Designing a nanobody against a VOC domain-containing protein

The starting design is a 121-residue nanobody that meets its target, a VOC domain-containing protein, through all three CDR loops and part of its framework.

Target sequence: MIKFAYTILYVQNVTKTVDFYEKAFGFTRKFIAPGNDYAELLVGETTLSFAAVALAKTNLKNGFIESNLEDKPFGIEIGFTTDNVIETIATAEKAGALIVENPKTKPWGQTVAYLRDPDGFLIEICTPMN

Starting nanobody: EVQLVESGGGLVQPGGSLRLSCAASGSTINSGYMAWYRQAPGKGRELVAGITRGDFERYADSVKGRFTISRDNAKNTLYLQMNSLRPEDTAVYYCAFLRRSTVDDKLKRYWGQGTLVTVSS

Co-folded model of the target and the binder:
């Protein structure tokens, strides 16, 4: 049986990235592993987690493209819902995020904004769908 | 308009140190992502170090442990402390600033003119 268990972001500094997600969005860490190379957030039914780039390189001999703010984001996004998009993106920006797209209300009524986290990953912040 | 002016480059012996400065005007440096890039002769421009508003620091592997990025918000200045310099560090060093423009509301990267660092015995 196959389950969707993890989304794992490869980051430079796991502890700093966890601190960002706690400050920006109020998430709680589930744990940070000894050695600070891997961590998980408590974020619902699946696990959002972070692995150090150095650790990931030991597992992937052919390598990977590292996320960064110097280049365009990868063609993937992490979506979070909130009732207050404006307040959420302001808090995230203070914590170190970059606002890519200011909040816009879509034709279907959802308000949507886009950020990049300090590692360069694309985040959508939006109101819930009813 | 954001303007960035680098200084502090020069000739230094291998093993030496330099401190680069990037004075910003037209915007506060804590409103976006600041970075140092370098371009060696015949090569593309590459990231050296970056710092976010929340003080997340990023370094190229080739400079980790030797270079330190920092900023002074009161002086609106970005710094690069370069220690244990090697001939391979010879390049023009550029300051860069990524932020949303207040004029057209687009995310833009602004560049300084560069400062030359030469590491040679």
């Amino acid at each position: 049986m196959i389950k969707f268990a993890y989304t794992i972001l490869y980051v430079q500094n796991v502890t700093k990235t966890v601190d960002f997600y706690e400050k920006a969005f109020g998430f709680t860490r589930k744990f940070i592993a000894p050695g600070n190379d891997y961590a998980e957030l408590l974020v619902g039914e699946t696990t959002l987690s972070f692995a150090a780039v150095a650790l990931a390189k030991t597992n992937l001999k052919n390598g990977f493209i590292e996320s960064n703010l110097e280049d365009k984001p990868f063609g993937i996004e992490i979506g979070f819902t909130t009732d207050n998009v404006i307040e959420t993106i302001a808090t995230a920006e203070k914590a170190g995020a970059l606002i890519v797209e200011n909040p816009k209300t879509k034709p279907w009524g959802q308000t949507v904004a886009y950020l990049r986290d300090p590692d360069g990953f694309l985040i959508e912040i939006c109101t819930p769908m009813n | 308009e954001v303007q960035l002016v680098e200084s502090g480059g020069g000739l230094v012996q291998p093993g030496g140190s330099l401190r680069l400065s990037c004075a910003a005007s037209g915007s506060t440096i804590n409103s976006g992502y600041m970075a140092w890039y370098r371009q060696a002769p015949g090569k593309g421009r590459e990231l050296v170090a970056g710092i976010t508003r929340g003080d997340f620091e990023r370094y190229a592997d080739s400079v980790k442990g030797r270079f330190t990025i920092s900023r002074d918000n009161a002086k609106n200045t970005l710094y690069l402390q370069m220690n244990s310099l090697r001939p391979e560090d010879t390049a023009v060093y550029y300051c860069a600033f990524l932020r949303r423009s207040t004029v057209d509301d687009k995310l833009k990267r602004y560049w300084g003119q560069g400062t030359l660092v030469t590491v040679s015995s």

Numbering is sequential along each chain, not an antibody scheme. Nanobody Tyr33, Tyr37, Leu47, Arg58 and Arg109 surround the target's loop residue Glu70. CDR2 lies against a target helix at Lys16, Thr17 and Phe20, while CDR3 follows the target's Leu98 to Asn102. All structures and outcomes here come from computation, and none from experiment. Each round mutates the parent sequence, the best design so far.

1. In CDR1, Tyr33 rests against target Leu69 and Glu70 and hydrogen-bonds to the latter. What does tyrosine 33 to phenylalanine do? Prediction: It binds far worse, with no reliable pose. Phenylalanine lacks the hydroxyl, suggesting that the hydrogen bond matters.

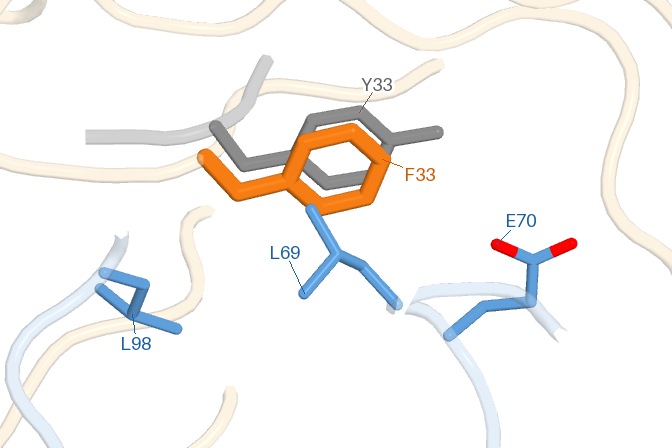
Tyrosine 33 to phenylalanine near target Leu69 and Glu70, with the old side chain gray, the new one orange and target residues blue. Throughout, dashed lines are the polar contacts of just the one model drawn; the discussion ignores those that don't recur across predictions.

2. In CDR2, Gly54 grazes target Ala95 and Gly96, and Phe56 contacts target Lys16, Thr17, Phe20 and Pro118. How do glycine 54 to histidine and phenylalanine 56 to tyrosine fare together? Prediction: A large predicted loss. The nanobody cannot be placed confidently, and either mutation could be responsible.

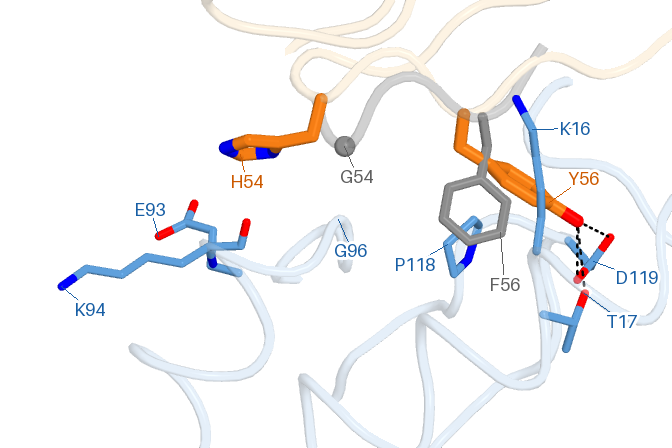
Glycine 54 to histidine and phenylalanine 56 to tyrosine near target Lys16, Gly96 and Pro118.

3. CDR2's Arg53 only brushes target Glu93, Lys94 and Gly96, while Phe56 sits against the Lys16 helix and Pro118. What about arginine 53 to tyrosine with phenylalanine 56 to tryptophan? Prediction: The pair is predicted to bind far better and becomes the parent sequence. Tyr53 leans on target Glu93, and Trp56 covers target Lys16, Phe20 and Pro118. Nanobody Thr52 trades its Pro118 contact for a hydrogen bond to the target's Gly96 backbone, and nanobody Glu57 gains a backbone hydrogen bond to Lys16. The rings may seat CDR2 more snugly, though neither can be credited alone.

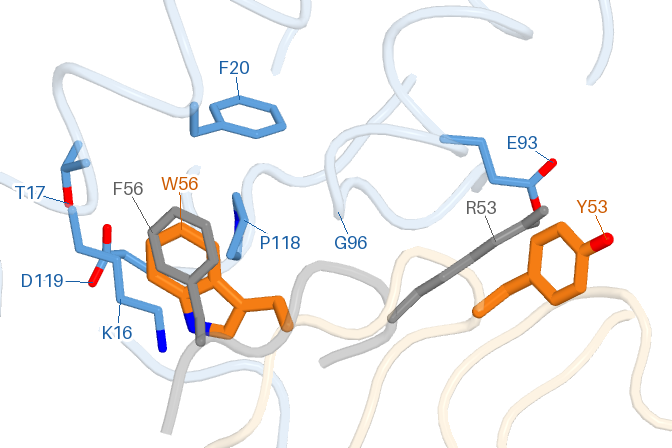
Arginine 53 to tyrosine and phenylalanine 56 to tryptophan near target Lys16, Phe20, Glu93 and Pro118.

4. The nanobody's Leu98, in CDR3, now makes only faint contact with the target's Leu69 and Leu98. What follows from leucine 98 to phenylalanine? Prediction: It is expected to hurt, so leucine stays. The ring merely skims target Leu69 and Glu70. Nanobody Tyr33 gains contact with target Leu98, but Trp56 loses target Phe20, so the bulk may shift the fit.

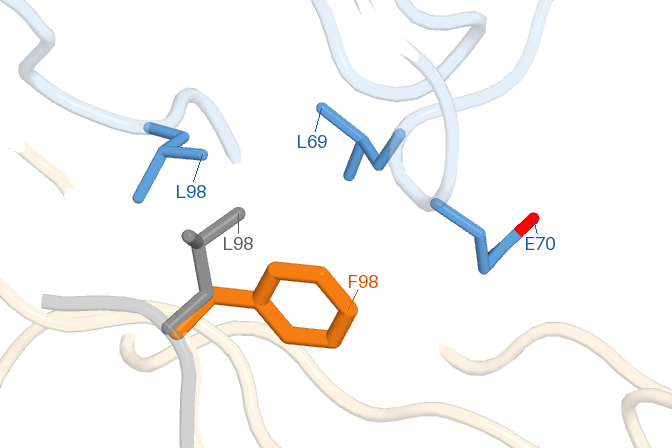
Leucine 98 to phenylalanine near target Leu69, Glu70 and Leu98.

5. Nanobody Tyr33 still contacts target Leu69 and hydrogen-bonds to Glu70. How does tyrosine 33 to arginine compare? Prediction: It is predicted to impair binding severely. Arg33 keeps the packing and forms a salt bridge with Glu70, but nanobody Thr52 and Glu57 lose their hydrogen bonds to target Gly96 and Lys16. Taken with round 1, this suggests the position needs both ring and hydroxyl.

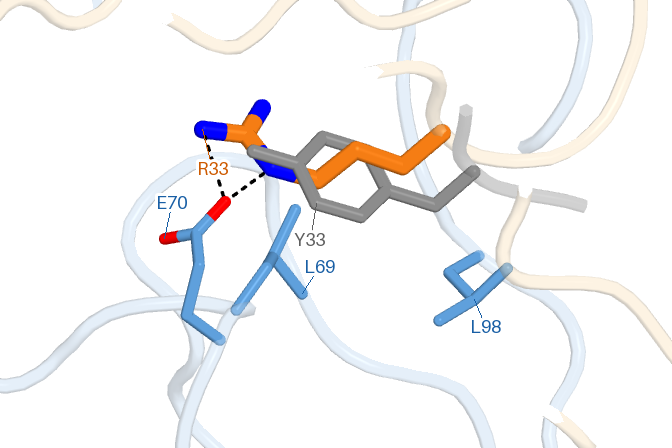
Tyrosine 33 to arginine near target Leu69, Glu70 and Leu98.

6. Gly54 lies lightly along target Glu93 to Gly96, and Arg58, also in CDR2, forms a salt bridge with target Glu70. What comes of glycine 54 to tryptophan plus arginine 58 to tyrosine? Prediction: The pair is predicted to bind much worse, leaving no dependable pose. Crowding at 54, the lost charge at 58, or both could explain it.

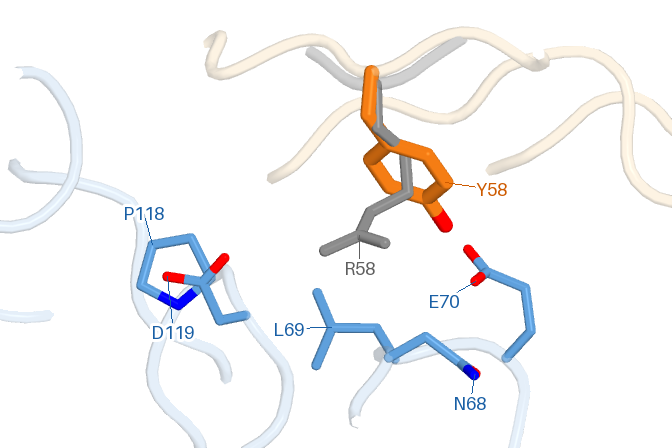
Arginine 58 to tyrosine, overlaid on the parent's pose, near target Asn68 and Glu70.

7. Nanobody Arg58 both lies against target Glu70 and pairs with its charge. What does arginine 58 to tryptophan do alone? Prediction: A large predicted loss, without a trustworthy pose. A bulky neutral ring probably cannot replace the salt bridge.

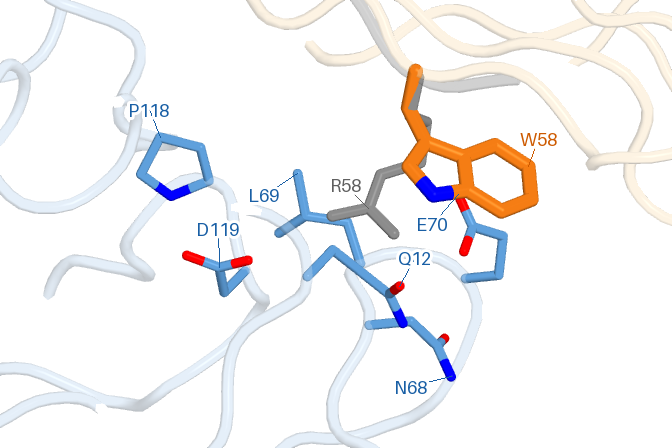
Arginine 58 to tryptophan, overlaid on the parent's pose, near target Asn68, Leu69 and Glu70.

8. In CDR3, Arg100 hydrogen-bonds to the target's Val100 backbone and forms a salt bridge with Glu101, while Arg109 hydrogen-bonds to the target's Glu70 backbone. What about arginine 100 to lysine with arginine 109 to lysine? Prediction: The pair is predicted to bind worse. Lys100 keeps the hydrogen bond but not the salt bridge, and Lys109 hardly reaches Glu70. Charge alone seems insufficient, though the two effects cannot be separated.

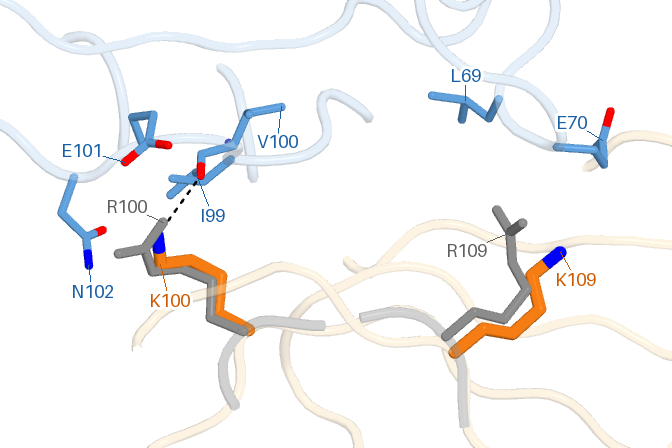
Arginines 100 and 109 to lysine near target Glu70, Val100 and Glu101.

9. Nanobody Gly54 just touches target Glu93 to Gly96, at the end of a helix. How does glycine 54 to tyrosine fare? Prediction: It is expected to hurt badly, and no convincing pose emerges. Glycine's sparse contacts may conceal a spot too tight for a side chain.

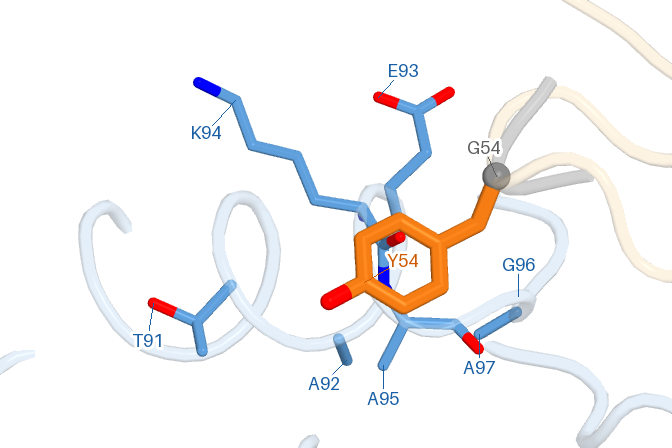
Glycine 54 to tyrosine, overlaid on the parent's pose, near target Glu93 to Gly96.

10. Nanobody Gly54 borders that helix end, and Arg109 bonds to the target's Glu70 backbone. What happens with glycine 54 to proline and arginine 109 to lysine? Prediction: Binding is predicted to be far worse. Lys109 keeps the bond, and Pro54 grazes target Ala95 and Gly96. Nanobody Asp55 gains a backbone hydrogen bond to target Lys16, but Thr52 loses target Gly96 and Tyr53 loses Glu93. Rigid proline may distort CDR2, although it is not tested alone.

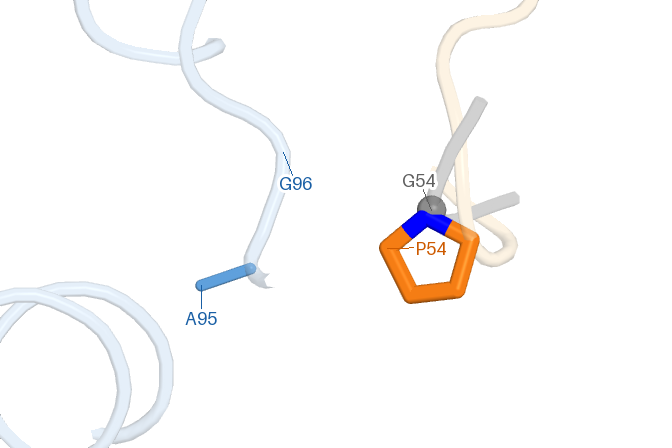
Glycine 54 to proline and arginine 109 to lysine, with the parent overlaid on the new pose, shown around target Ala95 and Gly96.

11. Nanobody Arg100 holds the target strand by a hydrogen bond to the Val100 backbone and a salt bridge to Glu101. What does arginine 100 to leucine do? Prediction: It is predicted to improve binding and joins the parent sequence. Leu100 gives up both polar links and nestles against target Ile99, Val100 and Glu101. Covering this partly hydrophobic strand apparently outweighs them.

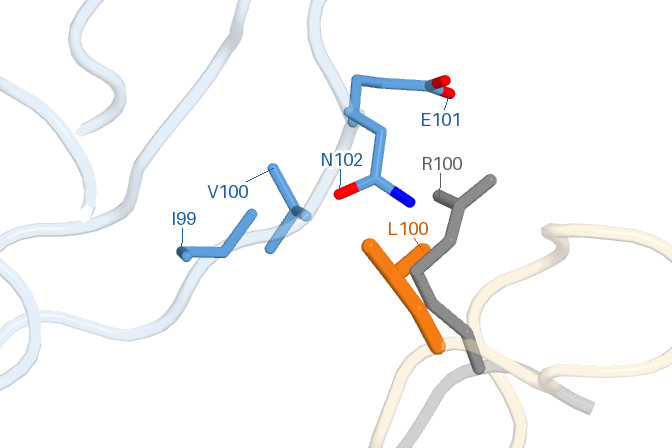
Arginine 100 to leucine near target Ile99, Val100 and Glu101.

12. Nanobody Arg58 retains its salt bridge to target Glu70. What is the effect of arginine 58 to asparagine? Prediction: A predicted loss. Short, neutral Asn58 scarcely meets Glu70. Since tryptophan also fares poorly, reach and positive charge both seem useful here.

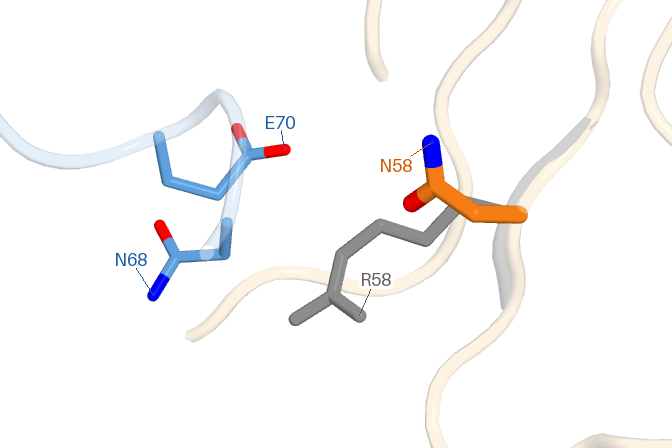
Arginine 58 to asparagine near target Asn68 and Glu70.

13. Nanobody Arg109 donates a hydrogen bond to the target's Glu70 backbone. How about arginine 109 to aspartate? Prediction: It is predicted to impair binding greatly, with no credible pose. Aspartate cannot donate that bond, and its charge probably repels Glu70.

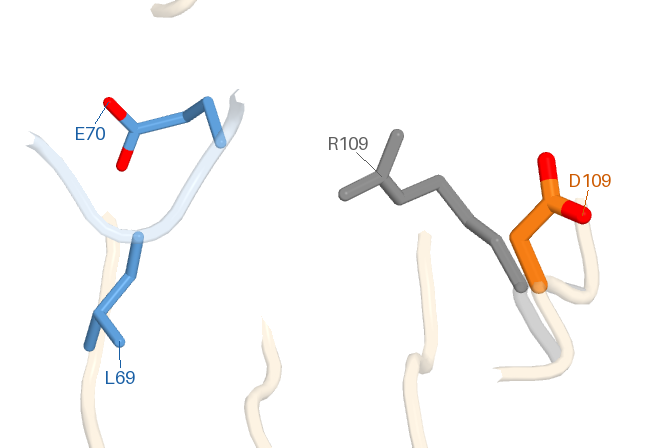
Arginine 109 to aspartate, overlaid on the parent's pose, near target Leu69 and Glu70.

14. CDR1's Ser31 brushes target Glu93, with which nanobody Gly54 now shares a backbone-to-backbone hydrogen bond. What do serine 31 to asparagine and glycine 54 to threonine do? Prediction: They are expected to hurt substantially. Asn31 stays peripheral, and Thr54 presses on target Ala95 and Gly96 without the backbone bond. Nanobody Tyr53 and Arg58 pick up target Lys94 and Asn68, respectively, but Thr52 and Glu57 lose their hydrogen bonds. Threonine may displace the loop, though Asn31 could contribute.

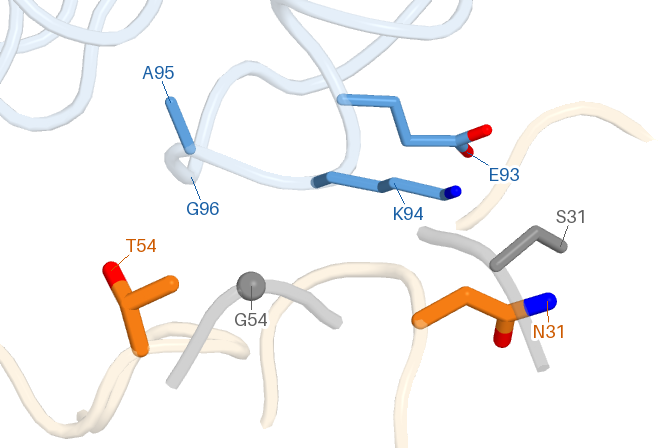
Serine 31 to asparagine and glycine 54 to threonine near target Glu93 to Gly96.

15. Nanobody Gly54 bonds through its backbone to target Glu93. What does glycine 54 to tryptophan do by itself? Prediction: A large predicted loss, with the pose left uncertain. As with tyrosine, the ring likely blocks this close approach.

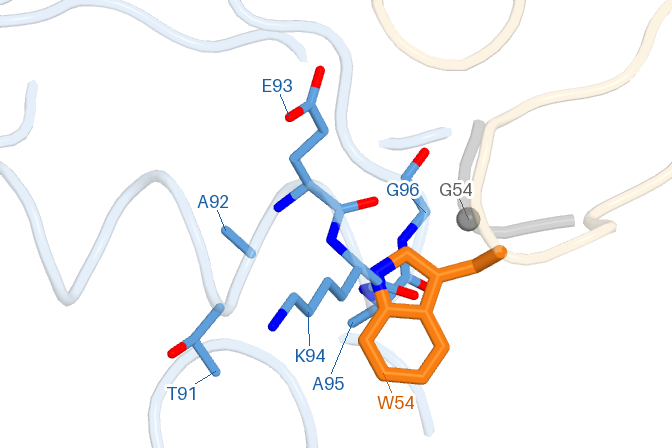
Glycine 54 to tryptophan, overlaid on the parent's pose, near target Glu93 to Gly96.

16. Nanobody Ser31 lightly meets target Glu93, and nanobody Leu100 lies along target Ile99 to Glu101. What about serine 31 to aspartate with leucine 100 to glutamine? Prediction: The pair is predicted to bind far worse. Asp31 remains at the edge of Glu93, Gln100 swaps the strand packing for a hydrogen bond to target Asn102, and nanobody Arg58 loses its packing against Glu70. Lost hydrophobic contact and like charges near Glu93 are both plausible causes.

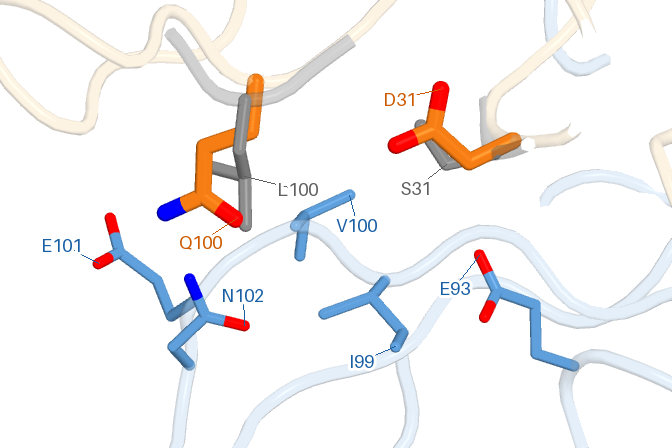
Serine 31 to aspartate and leucine 100 to glutamine near target Glu93 and Ile99 to Asn102.

The best design comes from round 11 and carries arginine 53 to tyrosine, phenylalanine 56 to tryptophan and arginine 100 to leucine. It is predicted to bind far better than the start, with a confidently modelled interface.

Final nanobody: EVQLVESGGGLVQPGGSLRLSCAASGSTINSGYMAWYRQAPGKGRELVAGITYGDWERYADSVKGRFTISRDNAKNTLYLQMNSLRPEDTAVYYCAFLRLSTVDDKLKRYWGQGTLVTVSS

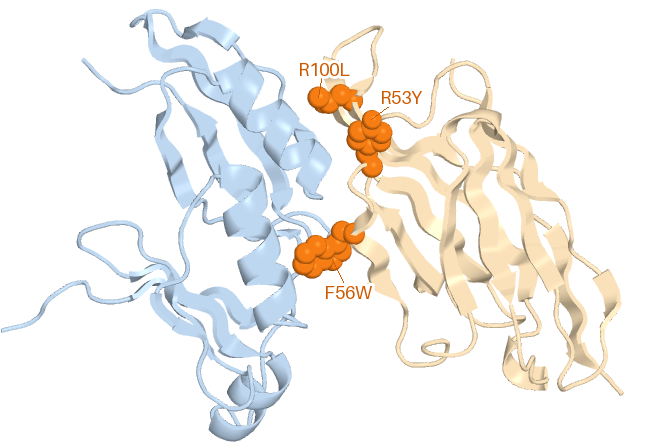
The final complex, with the target pale blue, the nanobody pale orange and side chains that differ from the start as orange spheres.

What does this target want from a binder? Around target Glu70, the predictions favor nanobody Tyr33 for its ring and hydroxyl, Arg58 for a salt bridge and Arg109 for a hydrogen bond to the backbone. In CDR2 they favor Tyr53 and Trp56 as a pair, against target Glu93 and the Lys16, Phe20 and Pro118 patch, with glycine at 54 allowing a close backbone approach. Along the target's Leu98 to Glu101, they favor leucines at nanobody positions 98 and 100. They disfavor replacing Gly54, enlarging position 98 to a ring, putting neutral residues at 58 or an acid at 109, and gaining a contact at the cost of CDR2's hydrogen bonds to target Gly96 and Lys16.